# Side-chain requirements of a minibinder for a Bacteroidota acetyltransferase

## The site

A binder at this site must cover hydrophobic side chains, satisfy exposed backbone groups and accommodate a rim of lysines and arginines, all within a small area. The target is an acetyltransferase (GNAT) domain-containing protein from Bacteroidota, and the binder is an 85-residue helical miniprotein. All structures and binding outcomes here are computed rather than measured.

Target sequence: MITISNFNKSDQREAKNFVLNIQNVEFLLGFTEAEQPDLGDLEKFYSNGGFWVAKTDNEIIGTIGLQRLNDSNGILRKMFVKKEYRGKAFGISQQLFDTLIDFAKANEIKNIWLDTPGIATASHKFYERNGFRPADKTNLPQGYVYPDRNSKIYTRTIN

Starting binder sequence: NLQEYIREGAEIAKRLFRDDISDDEEERYADEMEELMDEIEEELAALAAEISASSGRSRAALEREYNALRAYLRYLKIMVSPFEF

The predicted pose of the binder on its target:
Amino acid sequence: MITISNFNKSDQREAKNFVLNIQNVEFLLGFTEAEQPDLGDLEKFYSNGGFWVAKTDNEIIGTIGLQRLNDSNGILRKMFVKKEYRGKAFGISQQLFDTLIDFAKANEIKNIWLDTPGIATASHKFYERNGFRPADKTNLPQGYVYPDRNSKIYTRTIN
Amino acid sequence: NLQEYIREGAEIAKRLFRDDISDDEEERYADEMEELMDEIEEELAALAAEISASSGRSRAALEREYNALRAYLRYLKIMVSPFEF
């Protein structure tokens, strides 16, 4: 049975290793923990927002995080699903996303932001299907930090 | 064989990201892309074994081929995965 729940402090090591394994073993990205401020202490980093995990058989198989920048704006981060559990048949990416959106609504976070590589076509489709639209980098909320490269920026207004 | 993989990947991507794609078609072309990526992973494993058994200019040429194919695989994975990277 697959469940989605709030991150628990006891999940810290497993969640960190899950993300790094997808990034580095599966996707060959070469990202370090040191380069990712959230991975060292997920509870602290996401304390004003939320971090959620999908589990089956007590194993983490998916993650998503919402970093709250200010009263009205949040950043979607670290949405990953284990390879064996991907696809519309399981719908785990959608369930994780819907959980994040429900939290944003309940906590009056009005805008969700993210940036994604220009080549990440499936990501573009997923976000657009879920009500995100492209945004210009001149419209980013104060405090948003992103790499200066050909990344596409997406935002969704939460009603 | 990299050019052949690039040609195949581009065709699958064109079909997969068509605006009017049905759910059944999307699943089919996503499966085709996964099969292509699996083929590329098998080729990378074969090249790694060949590199281990080689030296000199032959090894250097194999390493260039390995690196180019690995970069293409990474590109495909990023293109087709709806994750926050």
């Amino acid at each position: 049975m697959i469940t989605i729940s709030n991150f628990n402090k006891s999940d810290q090591r497993e969640a960190k290793n899950f993300v790094l394994n997808i990034q580095n073993v599966e996707f060959l990205l070469g990202f370090t923990e040191a380069e990712q401020p959230d991975l060292g202490d997920l509870e602290k980093f996401y304390s004003n927002g939320g971090f959620w995990v999908a589990k089956t058989d007590n194993e983490i198989i998916g993650t998503i995080g919402l970093q709250r920048l200010n009263d009205s704006n949040g950043i979607l981060r670290k949405m990953f699903v284990k390879k064996e559990y991907r696809g519309k048949a399981f719908g785990i990416s959608q369930q994780l996303f819907d959980t994040l959106i429900d939290f944003a609504k309940a906590n009056e976070i009005k805008n969700i932001w993210l940036d994604t590589p220009g080549i990440a076509t499936a990501s573009h489709k997923f976000y657009e299907r879920n009500g995100f639209r492209p945004a210009d980098k001149t419209n980013l909320p104060q405090g948003y930090v992103y790499p200066d490269r050909n990344s596409k920026i997406y935002t969704r207004t939460i009603n | 064989n990299l050019q052949e993989y690039i040609r195949e990947g581009a065709e699958i991507a064109k079909r997969l990201f068509r605006d009017d794609i049905s759910d059944d078609e999307e699943e089919r072309y996503a499966d085709e892309m996964e099969e292509l990526m699996d083929e590329i992973e098998e080729e990378l494993a074969a090249l790694a074994a060949e590199i281990s058994a080689s030296s000199g200019r032959s090894r250097a040429a194999l390493e260039r081929e390995y690196n180019a194919l690995r970069a293409y695989l990474r590109y495909l994975k990023i293109m087709v995965s709806p994750f926050e990277f």

The binder's third helix lies across the target, and its tail, residues 81 to 85, reaches a target strand. Each mutant carries two binder mutations and is compared with the baseline, the best design up to that point.

## The tail and its flanking contacts

All told, the V80→H, P82→K mutant is predicted to bind more weakly than the starting design, which remains the baseline. At the end of the third helix, histidine only grazes target A122, as valine did. In the tail, lysine keeps proline's contacts with target A122 and F126, but binder E84 loses a hydrogen bond and binder D19 its salt bridge. Proline's rigidity may help position the tail, although the histidine could share responsibility.

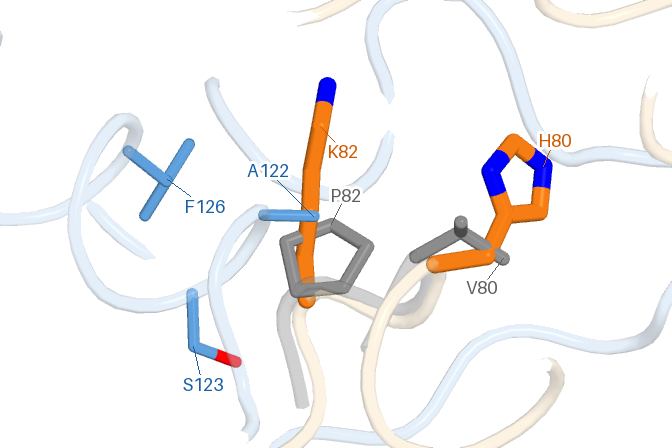
P82→K and V80→H beside target A122, S123 and F126, with old side chains gray, new ones orange and target residues blue. Only one of the repeated predictions is pictured each time, with dashes for its possible hydrogen bonds; the text goes by what most predictions agree on, which may be fewer bonds.

The D23→Q, K77→Y mutant's predicted affinity decreases, and it is set aside. Neutral glutamine in the second helix gives up aspartate's salt bridge to target K88. In the third helix, tyrosine trades lysine's hydrogen bond to the backbone of target E26 for one to target K83, while still touching target F27. The new contacts apparently do not repay the lost ones.

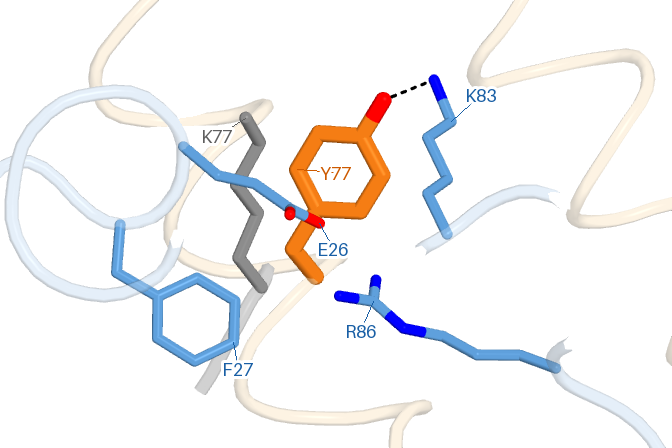
K77→Y with target E26, F27, K83 and R86.

With D19→Y and F83→T in place, predicted binding is about the same, so the baseline stands. Tyrosine in the loop after the first helix drops the salt bridge to target K125, which binder E26 takes up. In the tail, threonine covers less than phenylalanine but still meets target F27 and F80 and hydrogen bonds to the backbone of target M79. These replacements may offset the losses.

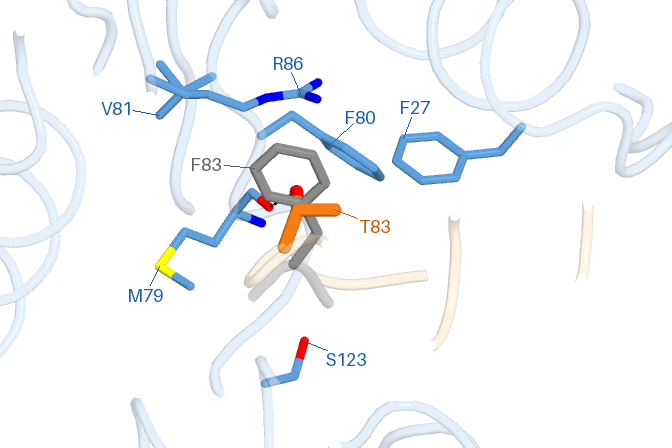
F83→T among target F27, M79, F80, V81, R86 and S123.

Predicted affinity for the E34→D, I78→V mutant stays about level, and neither mutation is kept. The shorter acid in the second helix no longer pairs with target K83. Valine in the third helix preserves isoleucine's packing against target P117, I119 and A120. This hydrophobic patch seems to tolerate a smaller branched residue, and the salt bridge appears dispensable.

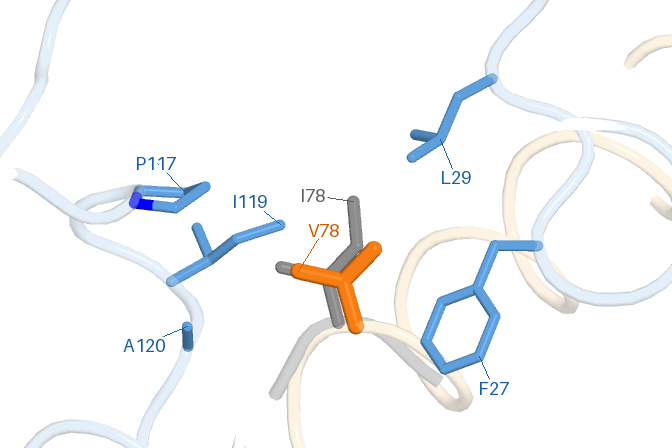
I78→V with target F27, L29, P117, I119 and A120.

Overall, the E34→R, F83→L mutant is expected to bind much like the baseline, which is retained. Charge reversal again removes the bridge to target K83. Leucine holds phenylalanine's contacts with target F27, F80 and V81, though not M79 or R86. In this background, an aromatic ring at binder position 83 seems unnecessary.

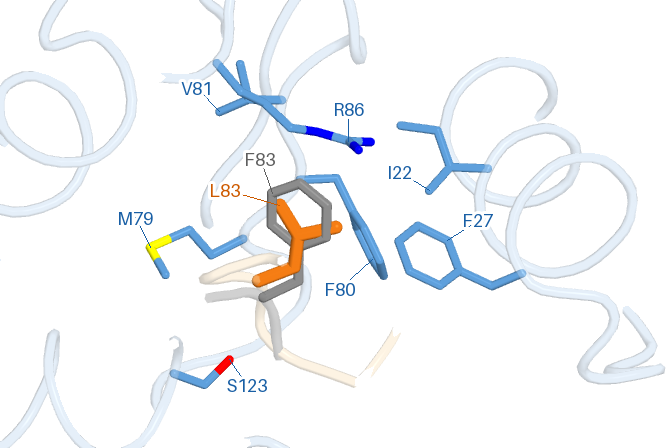
F83→L near target I22, F27, M79, F80, V81, R86 and S123.

The F17→D, F83→E mutant's computed affinity falls, and it is discarded. Binder F17, in the first helix, rests on target T121, A122 and K125, whereas aspartate scarcely reaches K125. Glutamate in the tail gains a salt bridge to target R86 but lies against target F27 and F80. Both lost hydrophobic cover and a charge placed beside aromatic rings are plausible costs.

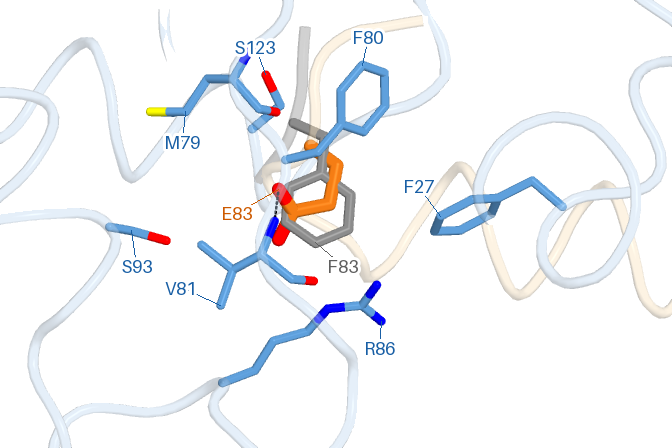
F83→E near target F27, M79, F80, V81, R86, S93 and S123.

## The helix end and the target strand

With M79→K and E84→Q in place, predicted binding is stronger, and this mutant becomes the baseline. At the end of the third helix, lysine keeps methionine's backbone hydrogen bonds to target T121 and A122 and adds a side-chain hydrogen bond to T121. In the tail, glutamine preserves glutamate's bonds to the target strand at K78 and M79, and gains bonds to target Y127 and the backbone of target D115. An amide can donate hydrogen bonds where a carboxylate cannot, which may suit this spot, although the two mutations' contributions are not separated.

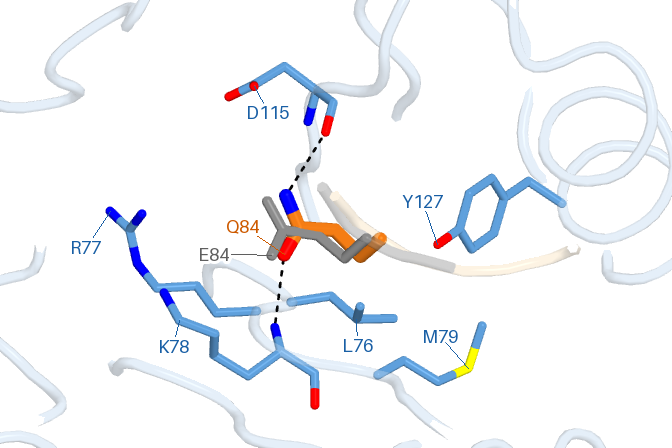
E84→Q with target L76, R77, K78, M79, D115 and Y127.

Predicted affinity for the F17→D, K79→Y mutant drops sharply, leaving the baseline unchanged. No reliable bound arrangement emerges, so the new contacts cannot be read. Both original residues meet target T121, and replacing them together may remove too much support there.

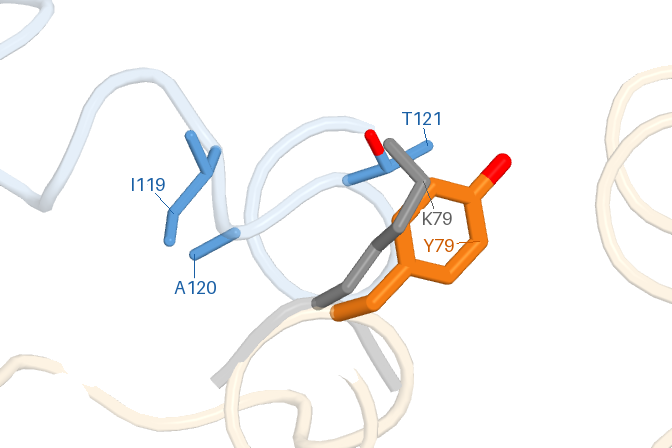
K79→Y beside target I119, A120 and T121.

Taken together, F17→T and F85→L are predicted to weaken binding greatly, and neither is adopted. Threonine retains only target T121 among phenylalanine's partners. At the binder's C-terminus, leucine keeps target F27 but exchanges target P117 for F80, while binder S81 and P82 also lose contacts. The smaller side chains may seat both the first helix and the tail less securely.

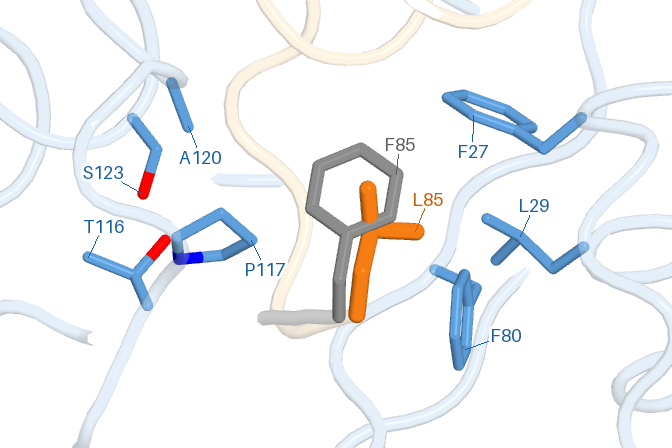
F85→L among target F27, L29, F80, T116, P117, A120 and S123.

The I78→S, K79→A mutant's predicted affinity decreases steeply, and it is dropped. The modelled complex is too uncertain to assign contacts. Unlike the valine tolerated earlier, serine offers little hydrophobic surface to target P117, I119 and A120, and alanine cannot make lysine's side-chain bond to target T121. Either loss could matter.

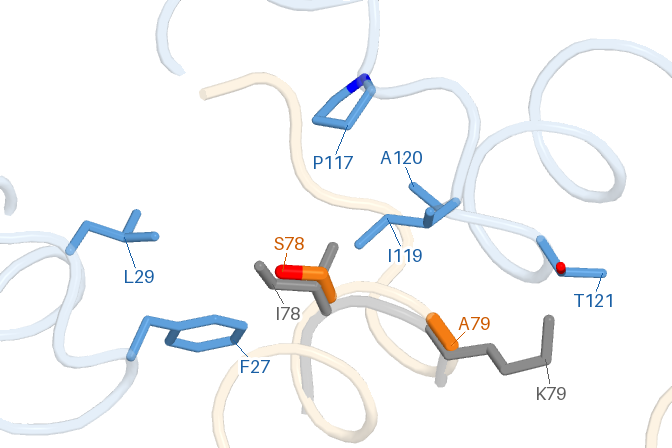
K79→A and I78→S with target F27, L29, P117, I119, A120 and T121.

## The charged rim and the polar contacts

With D23→I and E26→A in place, computed binding is weaker, and the baseline holds. Both acids of the second helix form salt bridges to target K88. Isoleucine merely brushes that lysine, and alanine has no lasting contact. As no other contact changes, the lost charge pairing is the likely cause.

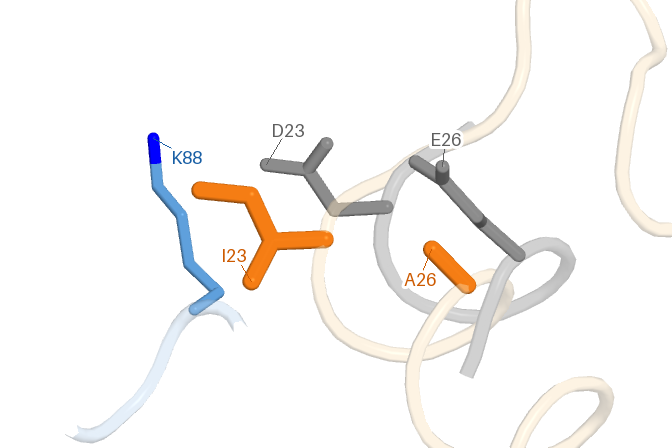
D23→I and E26→A beside target K88.

Predicted affinity for the F17→H, Q84→E mutant goes down a long way, so it is not kept. Histidine touches the same target residues as phenylalanine but loses the backbone hydrogen bond to target K125. Restoring glutamate removes the bonds to target D115 and Y127 and puts a negative charge near D115. This repulsion fits the earlier gain with glutamine, though histidine may also contribute.

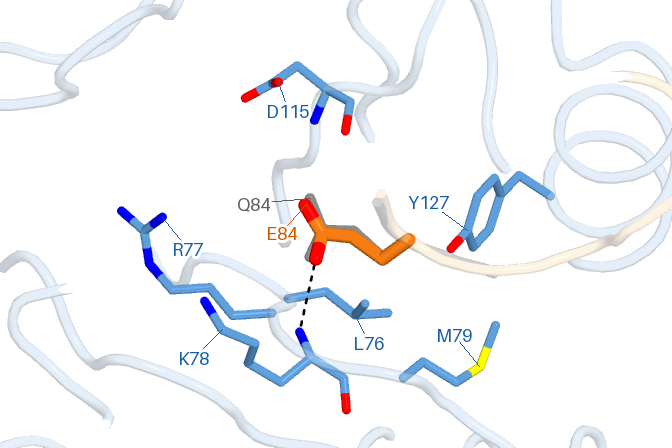
Q84→E with target L76, R77, K78, M79, D115 and Y127.

## The surface around target F27

All told, the K77→N, S81→T mutant is predicted to bind far more strongly, and it becomes the baseline. Asparagine preserves lysine's hydrogen bond to the backbone of target E26 and its packing on target F27. At the start of the tail, threonine keeps serine's contacts and also reaches target R86, while binder Q84 gains a backbone bond to target K78. Removing a positive charge near a basic rim and stiffening the tail with a branched residue could both help, but these modest contact changes do not fully explain so large a gain.

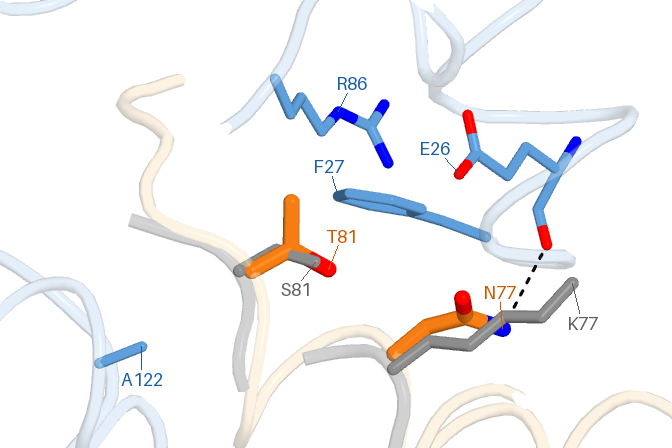
S81→T and K77→N with target E26, F27, R86 and A122.

The F17→V, F85→R mutant's expected affinity decreases, and the baseline is unchanged. Valine makes only glancing contact with target T121. In this baseline, binder F85 packs against target L29, F31 and P117, and arginine retains only F31 of these, despite still bonding to target K78. Reduced hydrophobic contact at both positions probably underlies the decline.

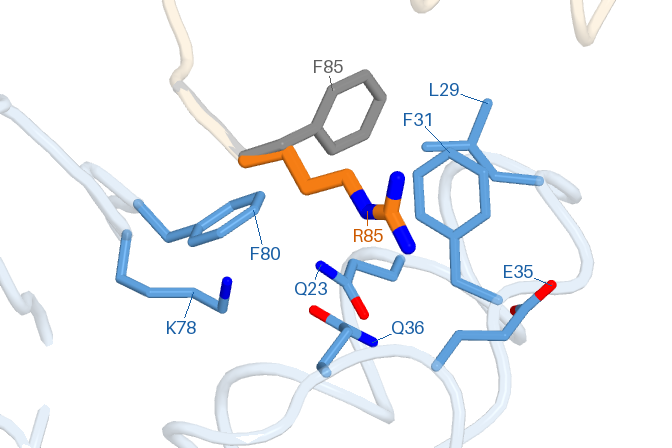
F85→R near target Q23, L29, F31, E35, Q36, K78 and F80.

With D19→E and F83→L in place, predicted binding is weaker, and the mutant is set aside. Glutamate loses aspartate's bridge to target K125, while leucine keeps phenylalanine's contacts with target F27, F80, S123 and Y127. Earlier mutants tolerated both this leucine and the loss of that bridge, so the contacts give no clear explanation, and the changed background may matter.

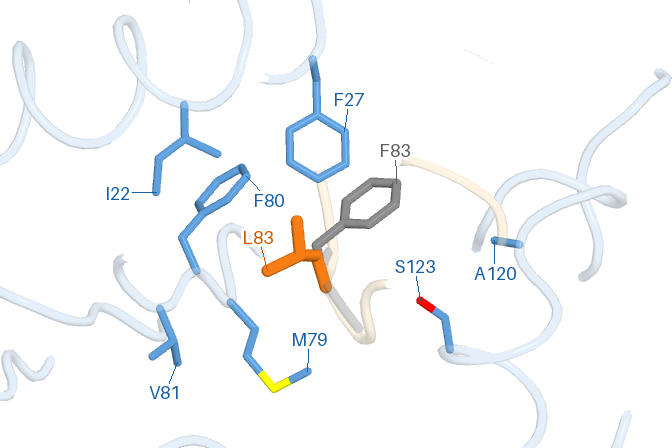
F83→L near target I22, F27, M79, F80, V81, A120 and S123.

## What the target asks of a binder

The best design carries K77→N, M79→K, S81→T and E84→Q. It has a confidently modelled interface and is predicted to bind far more strongly than the starting design.

Best binder sequence: NLQEYIREGAEIAKRLFRDDISDDEEERYADEMEELMDEIEEELAALAAEISASSGRSRAALEREYNALRAYLRYLNIKVTPFQF

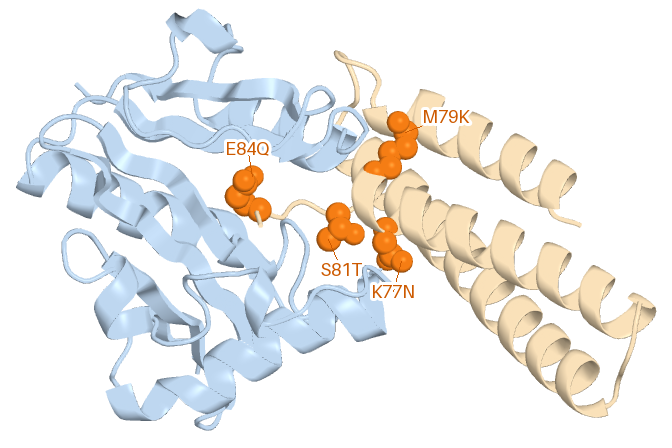
The whole final complex, with the target pale blue, the binder pale orange and side chains that differ from the start as orange spheres.

The predictions favor an interface carried by binder positions 77 to 85, supported by position 17. They favor compact polar residues at 77 and 81, a branched hydrophobic residue at 78, lysine at 79 and proline at 82. Position 84 appears to need a neutral amide that can bond near target D115 without repulsion. Phenylalanine is preferred at 17 and 85, where every mutant with a replacement fares worse, though always alongside a second mutation. Position 83 is more permissive, but phenylalanine remains the safest choice.

On the rim, the predictions favor acids at binder 23 and 26 facing target K88, while binder 34 can vary. They argue against an acid at 84, small polar residues at 17 or 78, charges against the hydrophobic patches, and removing both partners of target K88.